Interviewer: The target is a mannose-6-phosphate isomerase of the cupin superfamily: MTIDFKDHGKEPYVFNIEDATMKNKNFRTTIWTGEKLQVTLMTIPPGDDIGLEVHKGIDQFLRVESGKGLCQMGPSEDNLNFEKEVNAEDVILVPADTWHNVTTLGEEPLKIYSIYAGPDHKPGTVHKTHEDAENDPDEQ

The starting binder is this nanobody: EVQLVESGGGLVQAGESLRLSCAASGSVTILLGMGWYRQPPGKQREGVAAIFLGGFTDYAESVKGRFAISKANAKNTVYLQMNSLRPEDTAVYYCKVKFKSKSYWGQGTQVTVSS

This is the structural model for those sequences.
């Protein structure tokens, strides 16, 4: 069945998130933005990462659908004192106001979906590459 | 601004060892991750080994047991000990470091392993 890769937010929407995450070709695709949740799909090439960031006031849930990564978290951008390898079917829970990054390990892409406890990105945001995300003025 | 200086490459015989080093300098405090990549002749660049702030390491399957990555945090320097070298390890080896949100690459050092 064909997945429609656009932001379906504020509408009732049912889809297979494993299938969507595995078929996603962008660094970030926003699939659903509501009042209290935002769902994004990410594909992170080998040797790349999701980007060091912090979400003020927002907890974040990430689930690894495919691949292997290293998760780093901590109280500041210079102190990521939590490090843990993550594999398919692992869940990463990032507390609000926690600096974090996930780096793809091995030779396969890391495929994840993420749920933010509140909208973090502009609705409908798509970044084809990590560089596009870094250059996006709305992500500053 | 971060500058990377790679050294230790060269020509060696199969079965011998080399040690690569990469020193990061400039406006750098703490590196979140450091690693080595290589580009064999006519092939795409591939990951070899990585070491992260807390000491976690990861290796390409083709080099496990032969290569060892390490770091000296006080010097912002990463090392790659390459033992039991094979002709297929011939490549330009690149250092990569992650500082804050950006990745920086070295200029590359040639490793040639003759049979």
């Amino acid at each position: 069945m064909t997945i429609d890769f656009k932001d379906h937010g504020k509408e009732p929407y049912v889809f297979n998130i494993e299938d969507a995450t595995m078929k996603n070709k962008n660094f970030r695709t926003t699939i659903w933005t509501g009042e209290k949740l935002q769902v994004t799909l990410m594909t992170i090439p080998p040797g790349d990462d999701i980007g060091l960031e912090v979400h003020k006031g927002i907890d974040q849930f990430l689930r690894v659908e495919s691949g292997k990564g290293l998760c780093q978290m901590g109280p500041s951008e210079d102190n990521l004192n939590f490090e843990k390898e993550v594999n398919a079917e692992d869940v990463i829970l990032v507390p609000a106001d926690t600096w974090h990054n996930v780096t793809t390990l091995g030779e396969e892409p890391l495929k994840i979906y993420s749920i933010y406890a509140g909208p973090d990105h502009k609705p409908g945001t798509v970044h084809k590459t990590h560089e596009d995300a870094e250059n996006d003025p709305d992500e500053q | 601004e971060v500058q990377l200086v790679e050294s230790g490459g060269g020509l060696v015989q199969a079965g011998e060892s080399l040690r690569l080093s990469c020193a990061a300098s400039g406006s750098v405090t703490i590196l979140l991750g450091m690693g080595w990549y290589r580009q064999p002749p006519g092939k795409q660049r591939e990951g070899v080994a990585a070491i992260f702030l807390g000491g976690f390491t990861d290796y390409a399957e083709s080099v496990k047991g032969r290569f060892a990555i390490s770091k000296a945090n006080a010097k912002n320097t990463v090392y790659l000990q390459m033992n039991s070298l094979r002709p297929e390890d011939t490549a330009v080896y690149y250092c990569k470091v992650k500082f804050k949100s950006k990745s920086y690459w070295g200029q590359g050092t040639q490793v040639t392993v003759s049979s």

Where do they meet?

Designer: On the target's strands around L70, Q72 and N81 to E85, and on nearby loops carrying L52, L105 and the acidic D49, E77 and D78. The binder's CDR2 lies against the strands, while CDR1 and CDR3 reach the acidic loops. Numbering runs sequentially along each chain, without an antibody scheme. Every structure and outcome here is computed, and none comes from a binding measurement.

Interviewer: What does G54→V + F56→Y do?

Designer: In CDR2, G54 makes a backbone hydrogen bond to target E83, and F56 rests against target L70, E85 and L105. The variant is predicted to bind about as well, so the starting design remains the current lead. V54 adds packing against target N81 and E83, and Y56 adds hydrogen bonds to target E83 and E85, without a net benefit.

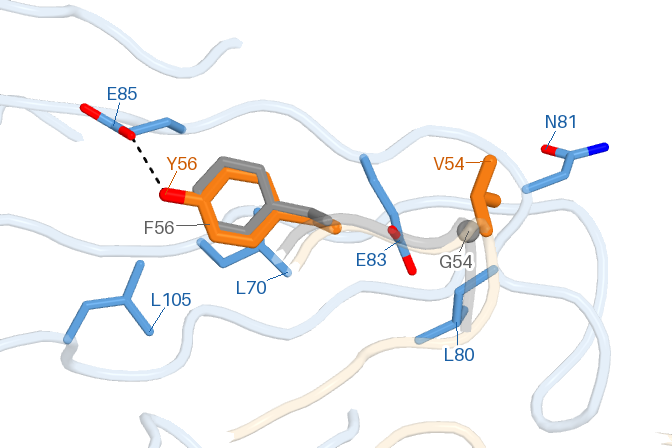
G54→V + F56→Y near target L70, N81, E83, E85 and L105, with old side chains gray, new ones orange and target residues blue. In every panel, a dashed line is a polar contact in that particular model; only those that persist from model to model count as bonds in the text.

Interviewer: And F56→W alone?

Designer: This enlarges the ring lying on target L70, E85 and L105. It is predicted to bind far worse, and no reliable placement emerges. The indole may be too bulky for that patch.

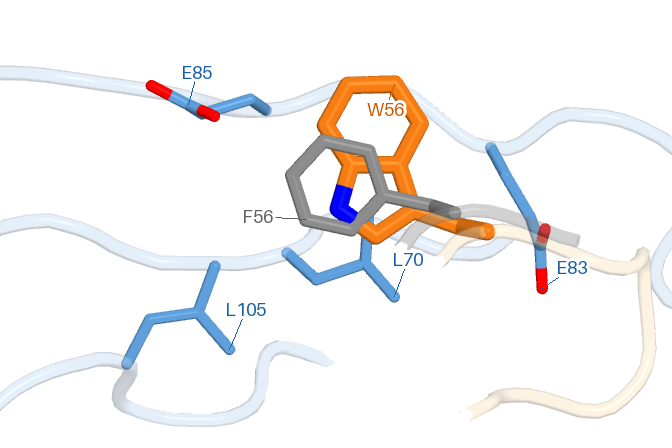
F56→W beside target L70, E83, E85 and L105.

Interviewer: What about L53→R + G55→Y + S101→K?

Designer: L53 has a backbone hydrogen bond to target E83, which G55 only grazes, and S101 in CDR3 brushes target L52 and E134. Predicted binding is far worse, with no dependable pose. Losing glycine might strain CDR2, but the substitutions cannot be judged separately.

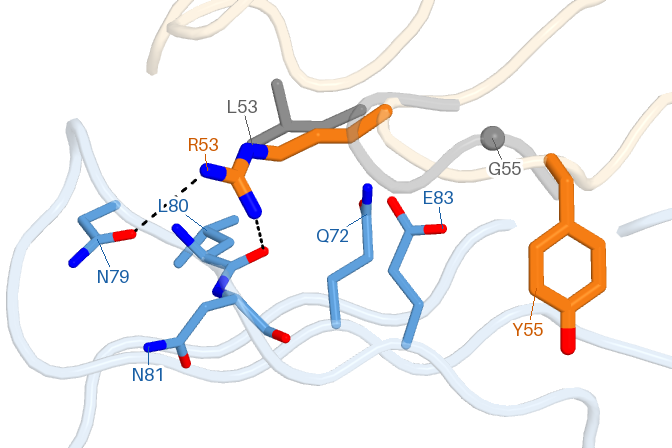
L53→R and G55→Y near target Q72, L80, N81 and E83.

Interviewer: How does L53→V + G54→L + D58→A fare?

Designer: L53 and G54 both make backbone hydrogen bonds to target E83. D58 forms a salt bridge with target K68, touches target L105 and hydrogen-bonds to the backbone of target G106. This variant is predicted to bind better and becomes the current lead. The E83 bonds persist, and L54 now lies across target N81, F82 and E83, while A58 keeps only the L105 contact. The surface buried by leucine may outweigh the lost polar contacts, though this variant alone cannot assign credit.

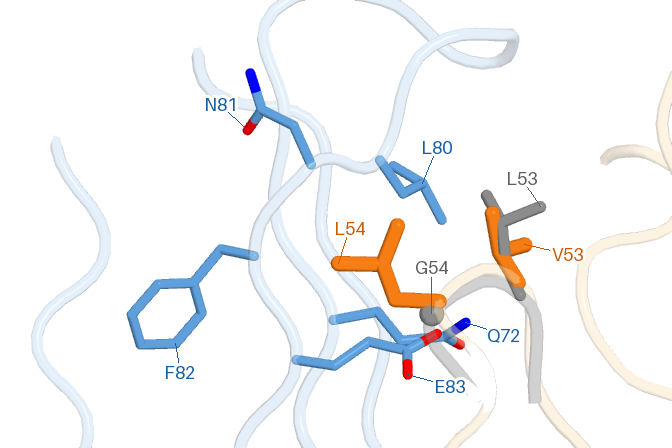
L53→V and G54→L beside target Q72, L80, N81, F82 and E83.

Interviewer: From that lead, what of G55→S + F56→K + A58→P?

Designer: G55 skims target E83, F56 covers target L70, E85 and L105, and A58 also meets L105. The variant is predicted to bind far worse, and its position on the target is uncertain. Lysine probably suits the leucine patch poorly, and proline could distort the binder's backbone.

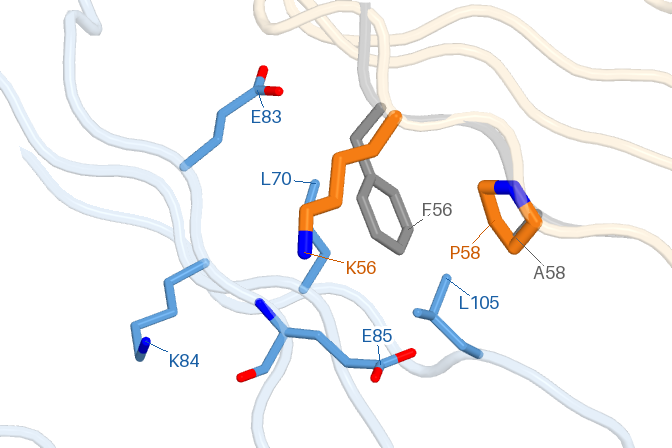
F56→K and A58→P, overlaid on the earlier design's pose, near target L70, E83, E85 and L105.

Interviewer: What happens with L54→S?

Designer: L54 spans target N81, F82 and E83, with a backbone bond to E83. With serine, the design is predicted to bind far worse and cannot be placed reliably. A small polar group presumably cannot replace leucine's packing.

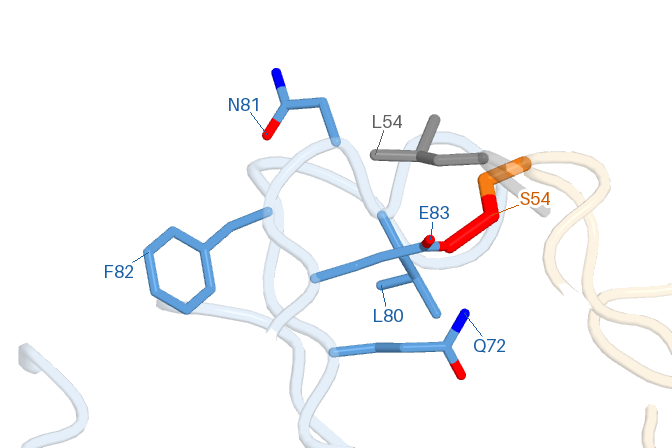
L54→S near target Q72, L80, N81, F82 and E83.

Interviewer: And L54→H?

Designer: This puts a ring where leucine meets target N81 to E83. It too is predicted to bind far worse, without a trustworthy pose. Bulk alone seems insufficient, since histidine is sizeable but flatter and more polar than leucine.

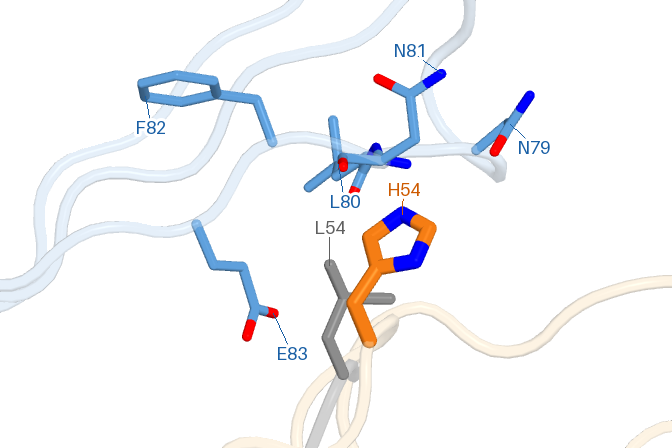
L54→H near target N79, L80, N81, F82 and E83.

Interviewer: What does I30→V + S101→H bring?

Designer: I30 in CDR1 leans on target D78, and S101 hardly reaches target L52 and E134. The pair is predicted to bind better, and both substitutions join the current lead. V30 keeps the D78 contact, while H101 sits against target L52 and hydrogen-bonds to its backbone. Histidine's longer reach is a plausible explanation, but valine could also contribute.

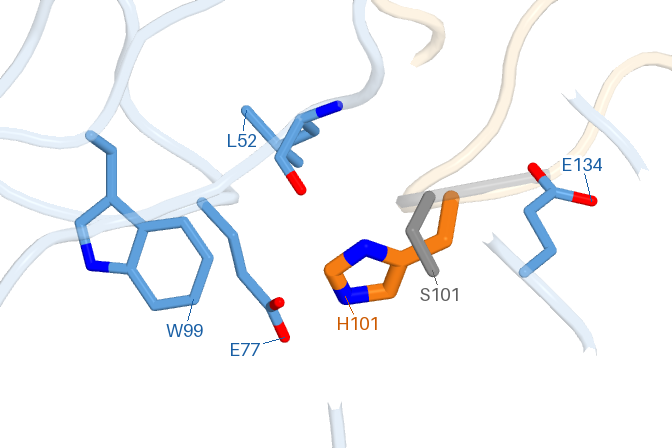
S101→H among target L52, E77, W99 and E134.

Interviewer: What about L54→G, restoring the starting residue?

Designer: That removes the side chain lying on target N81, F82 and E83. The variant is predicted to bind far worse. The backbone bond to E83 survives, but the packing disappears, as does a hydrogen bond from binder T29 to target D78. Because the substitution stands alone, it argues that leucine's side chain matters in the current lead.

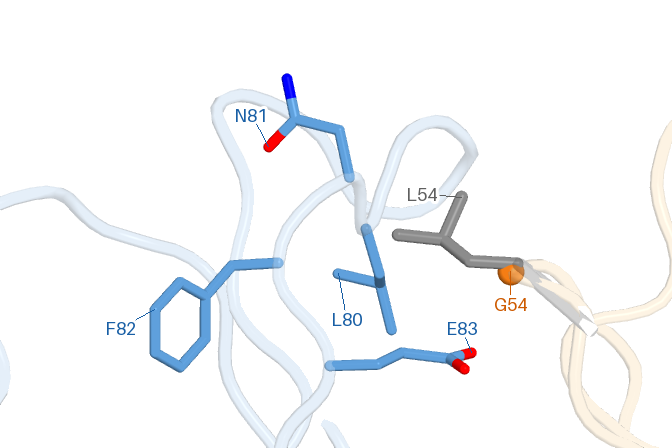
L54→G beside target L80, N81, F82 and E83.

Interviewer: How about F99→H?

Designer: F99 is in CDR3 and has no consistent contact with the target. The variant is predicted to bind better and becomes the current lead. H99 has no consistent contact either, although binder F56 gains a backbone hydrogen bond to target E83. The effect may be indirect, as contacts at position 99 do not explain it.

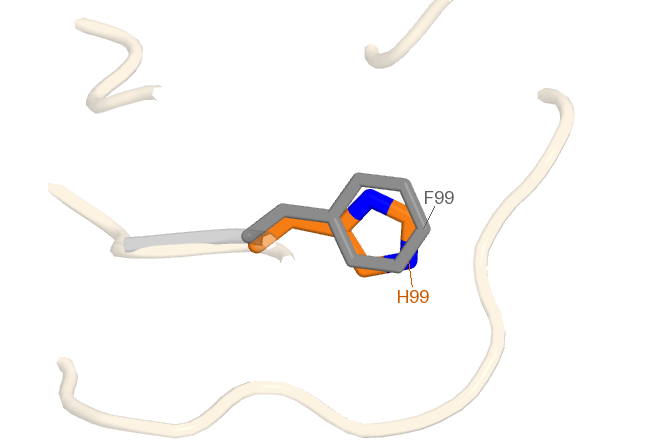
F99→H, with no target residue near enough to be drawn.

Interviewer: What of V30→F + L32→I + K96→S?

Designer: V30 touches target D78. L32, also in CDR1, nestles against target L52 and L80 and makes a backbone bond to target Q72. K96 in CDR3 hydrogen-bonds to the backbone of target G47. The combination is predicted to bind far worse. F30 still meets D78, but I32 loses L80 and S96 loses G47. Binder T29 and framework Y37 also let go of target D78 and G47, respectively. Binder H101 gains contacts with target G51 and E134, apparently too little to offset these scattered losses.

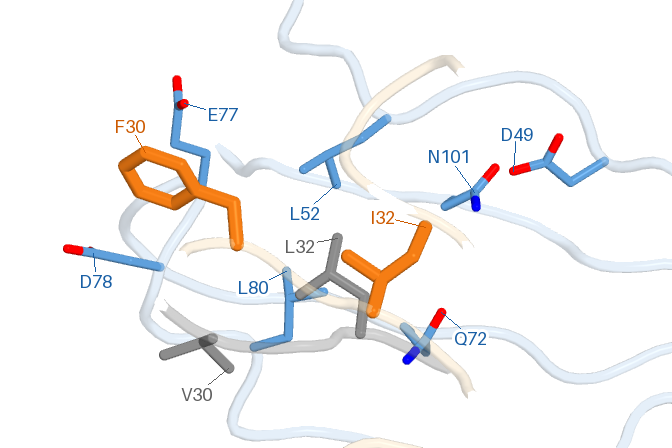
V30→F and L32→I near target L52, Q72, E77, D78 and L80.

Interviewer: And F56→L?

Designer: F56 covers target L70, E85 and L105 and now has that backbone bond to E83. Leucine here is predicted to bind far worse. It touches target L70 and K84, giving up the rest. Being hydrophobic appears insufficient, and a phenyl ring probably has the shape to span this patch.

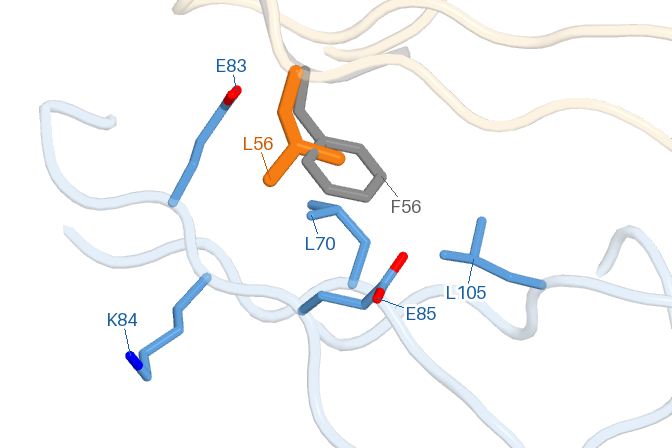
F56→L beside target L70, E83, K84, E85 and L105.

Interviewer: What about L54→A + F56→L?

Designer: Between them, L54 and F56 cover target N81 to E83, L70, E85 and L105. Predicted binding is far worse, with no credible placement. Trimming both side chains likely removes much of CDR2's packing, though alanine's share is unclear because F56→L is already damaging alone.

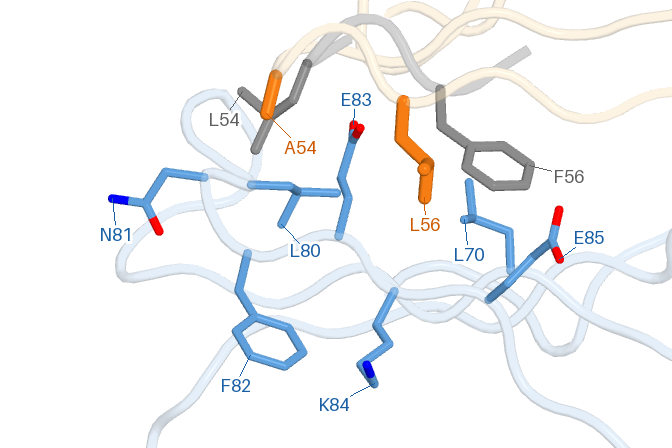
L54→A + F56→L near target L70, N81, F82, E83 and E85.

Interviewer: How does G55→T + F56→Y do?

Designer: G55 lightly touches target E83, next to F56 on target L70, E85 and L105. This variant is predicted to bind worse. Y56 keeps phenylalanine's contacts and adds a hydrogen bond to E85, and T55 makes a backbone bond to E83. Binder V30 also gains target E77, but binder T29, L32 and Y37 lose target D78, L80 and G47, respectively. The new CDR2 bonds may come with a shift that loosens the other contacts.

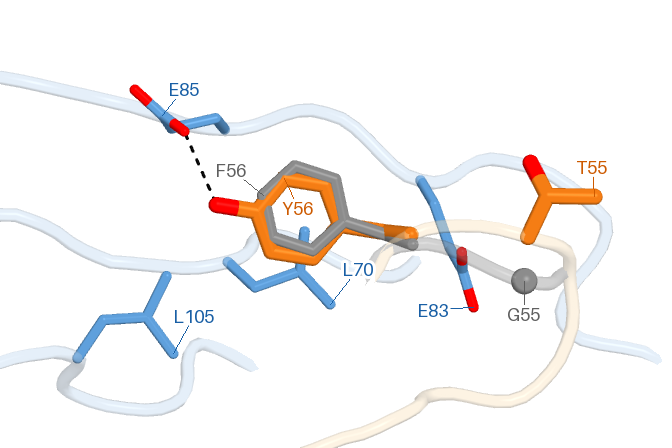
G55→T + F56→Y beside target L70, E83, E85 and L105.

Interviewer: And L54→S, now that the current lead carries V30, H99 and H101?

Designer: L54 still lies across target N81, F82 and E83. Serine is again predicted to bind far worse. It touches E83, keeps its backbone bond and adds another hydrogen bond there, but loses N81 and F82. Binder F56 also loses its backbone bond to E83. The extra polar contact seems a poor exchange for leucine's coverage.

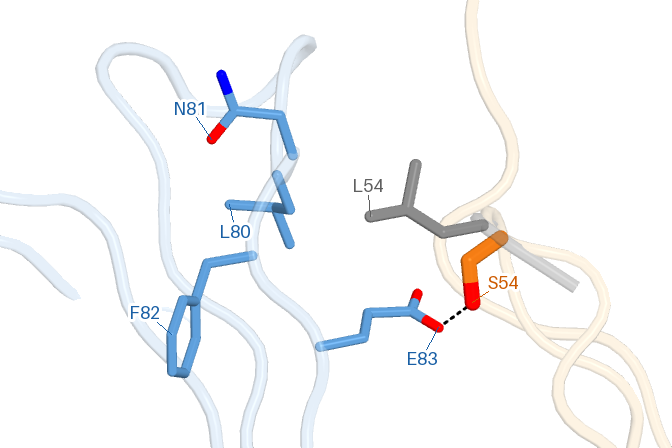
L54→S beside target L80, N81, F82 and E83.

Interviewer: Which design comes out best overall?

Designer: The one carrying I30→V + L53→V + G54→L + D58→A + F99→H + S101→H. It is predicted to bind far better than the start, with a confidently modelled interface.

Its sequence is: EVQLVESGGGLVQAGESLRLSCAASGSVTVLLGMGWYRQPPGKQREGVAAIFVLGFTAYAESVKGRFAISKANAKNTVYLQMNSLRPEDTAVYYCKVKHKHKSYWGQGTQVTVSS

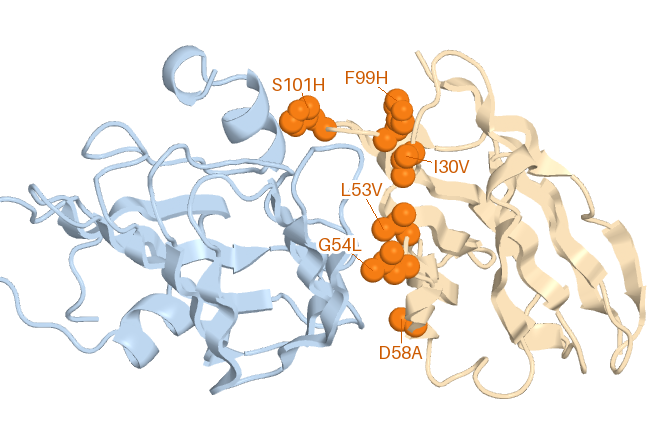
The whole final complex, with the target pale blue, the binder pale orange and side chains that differ from the start as orange spheres.

Interviewer: So what does this target want from a binder?

Designer: The predictions favor a CDR2 held to target E83 by backbone hydrogen bonds, with leucine at binder position 54 across target N81 to E83, and phenylalanine at 56 beside binder F52 on target L70 and L105. They accommodate valine at binder positions 30 and 53 and alanine at 58. They favor histidine at 99 for unclear reasons, and possibly at 101, where it reaches the backbone of target L52.

Around that core, the best model keeps binder L32 on target L52 and L80, T29 on target D78, and Y37 and K96 on target G47. Binder K98 and K100 pair with target D49 and E77, though no variant tests those salt bridges.

The predictions disfavor glycine, serine or histidine in place of binder L54, and leucine or tryptophan in place of F56. Keeping G55 looks prudent, although it only changes alongside other residues. Above all, they favor preserving well-fitted packing over adding hydrogen bonds at its expense.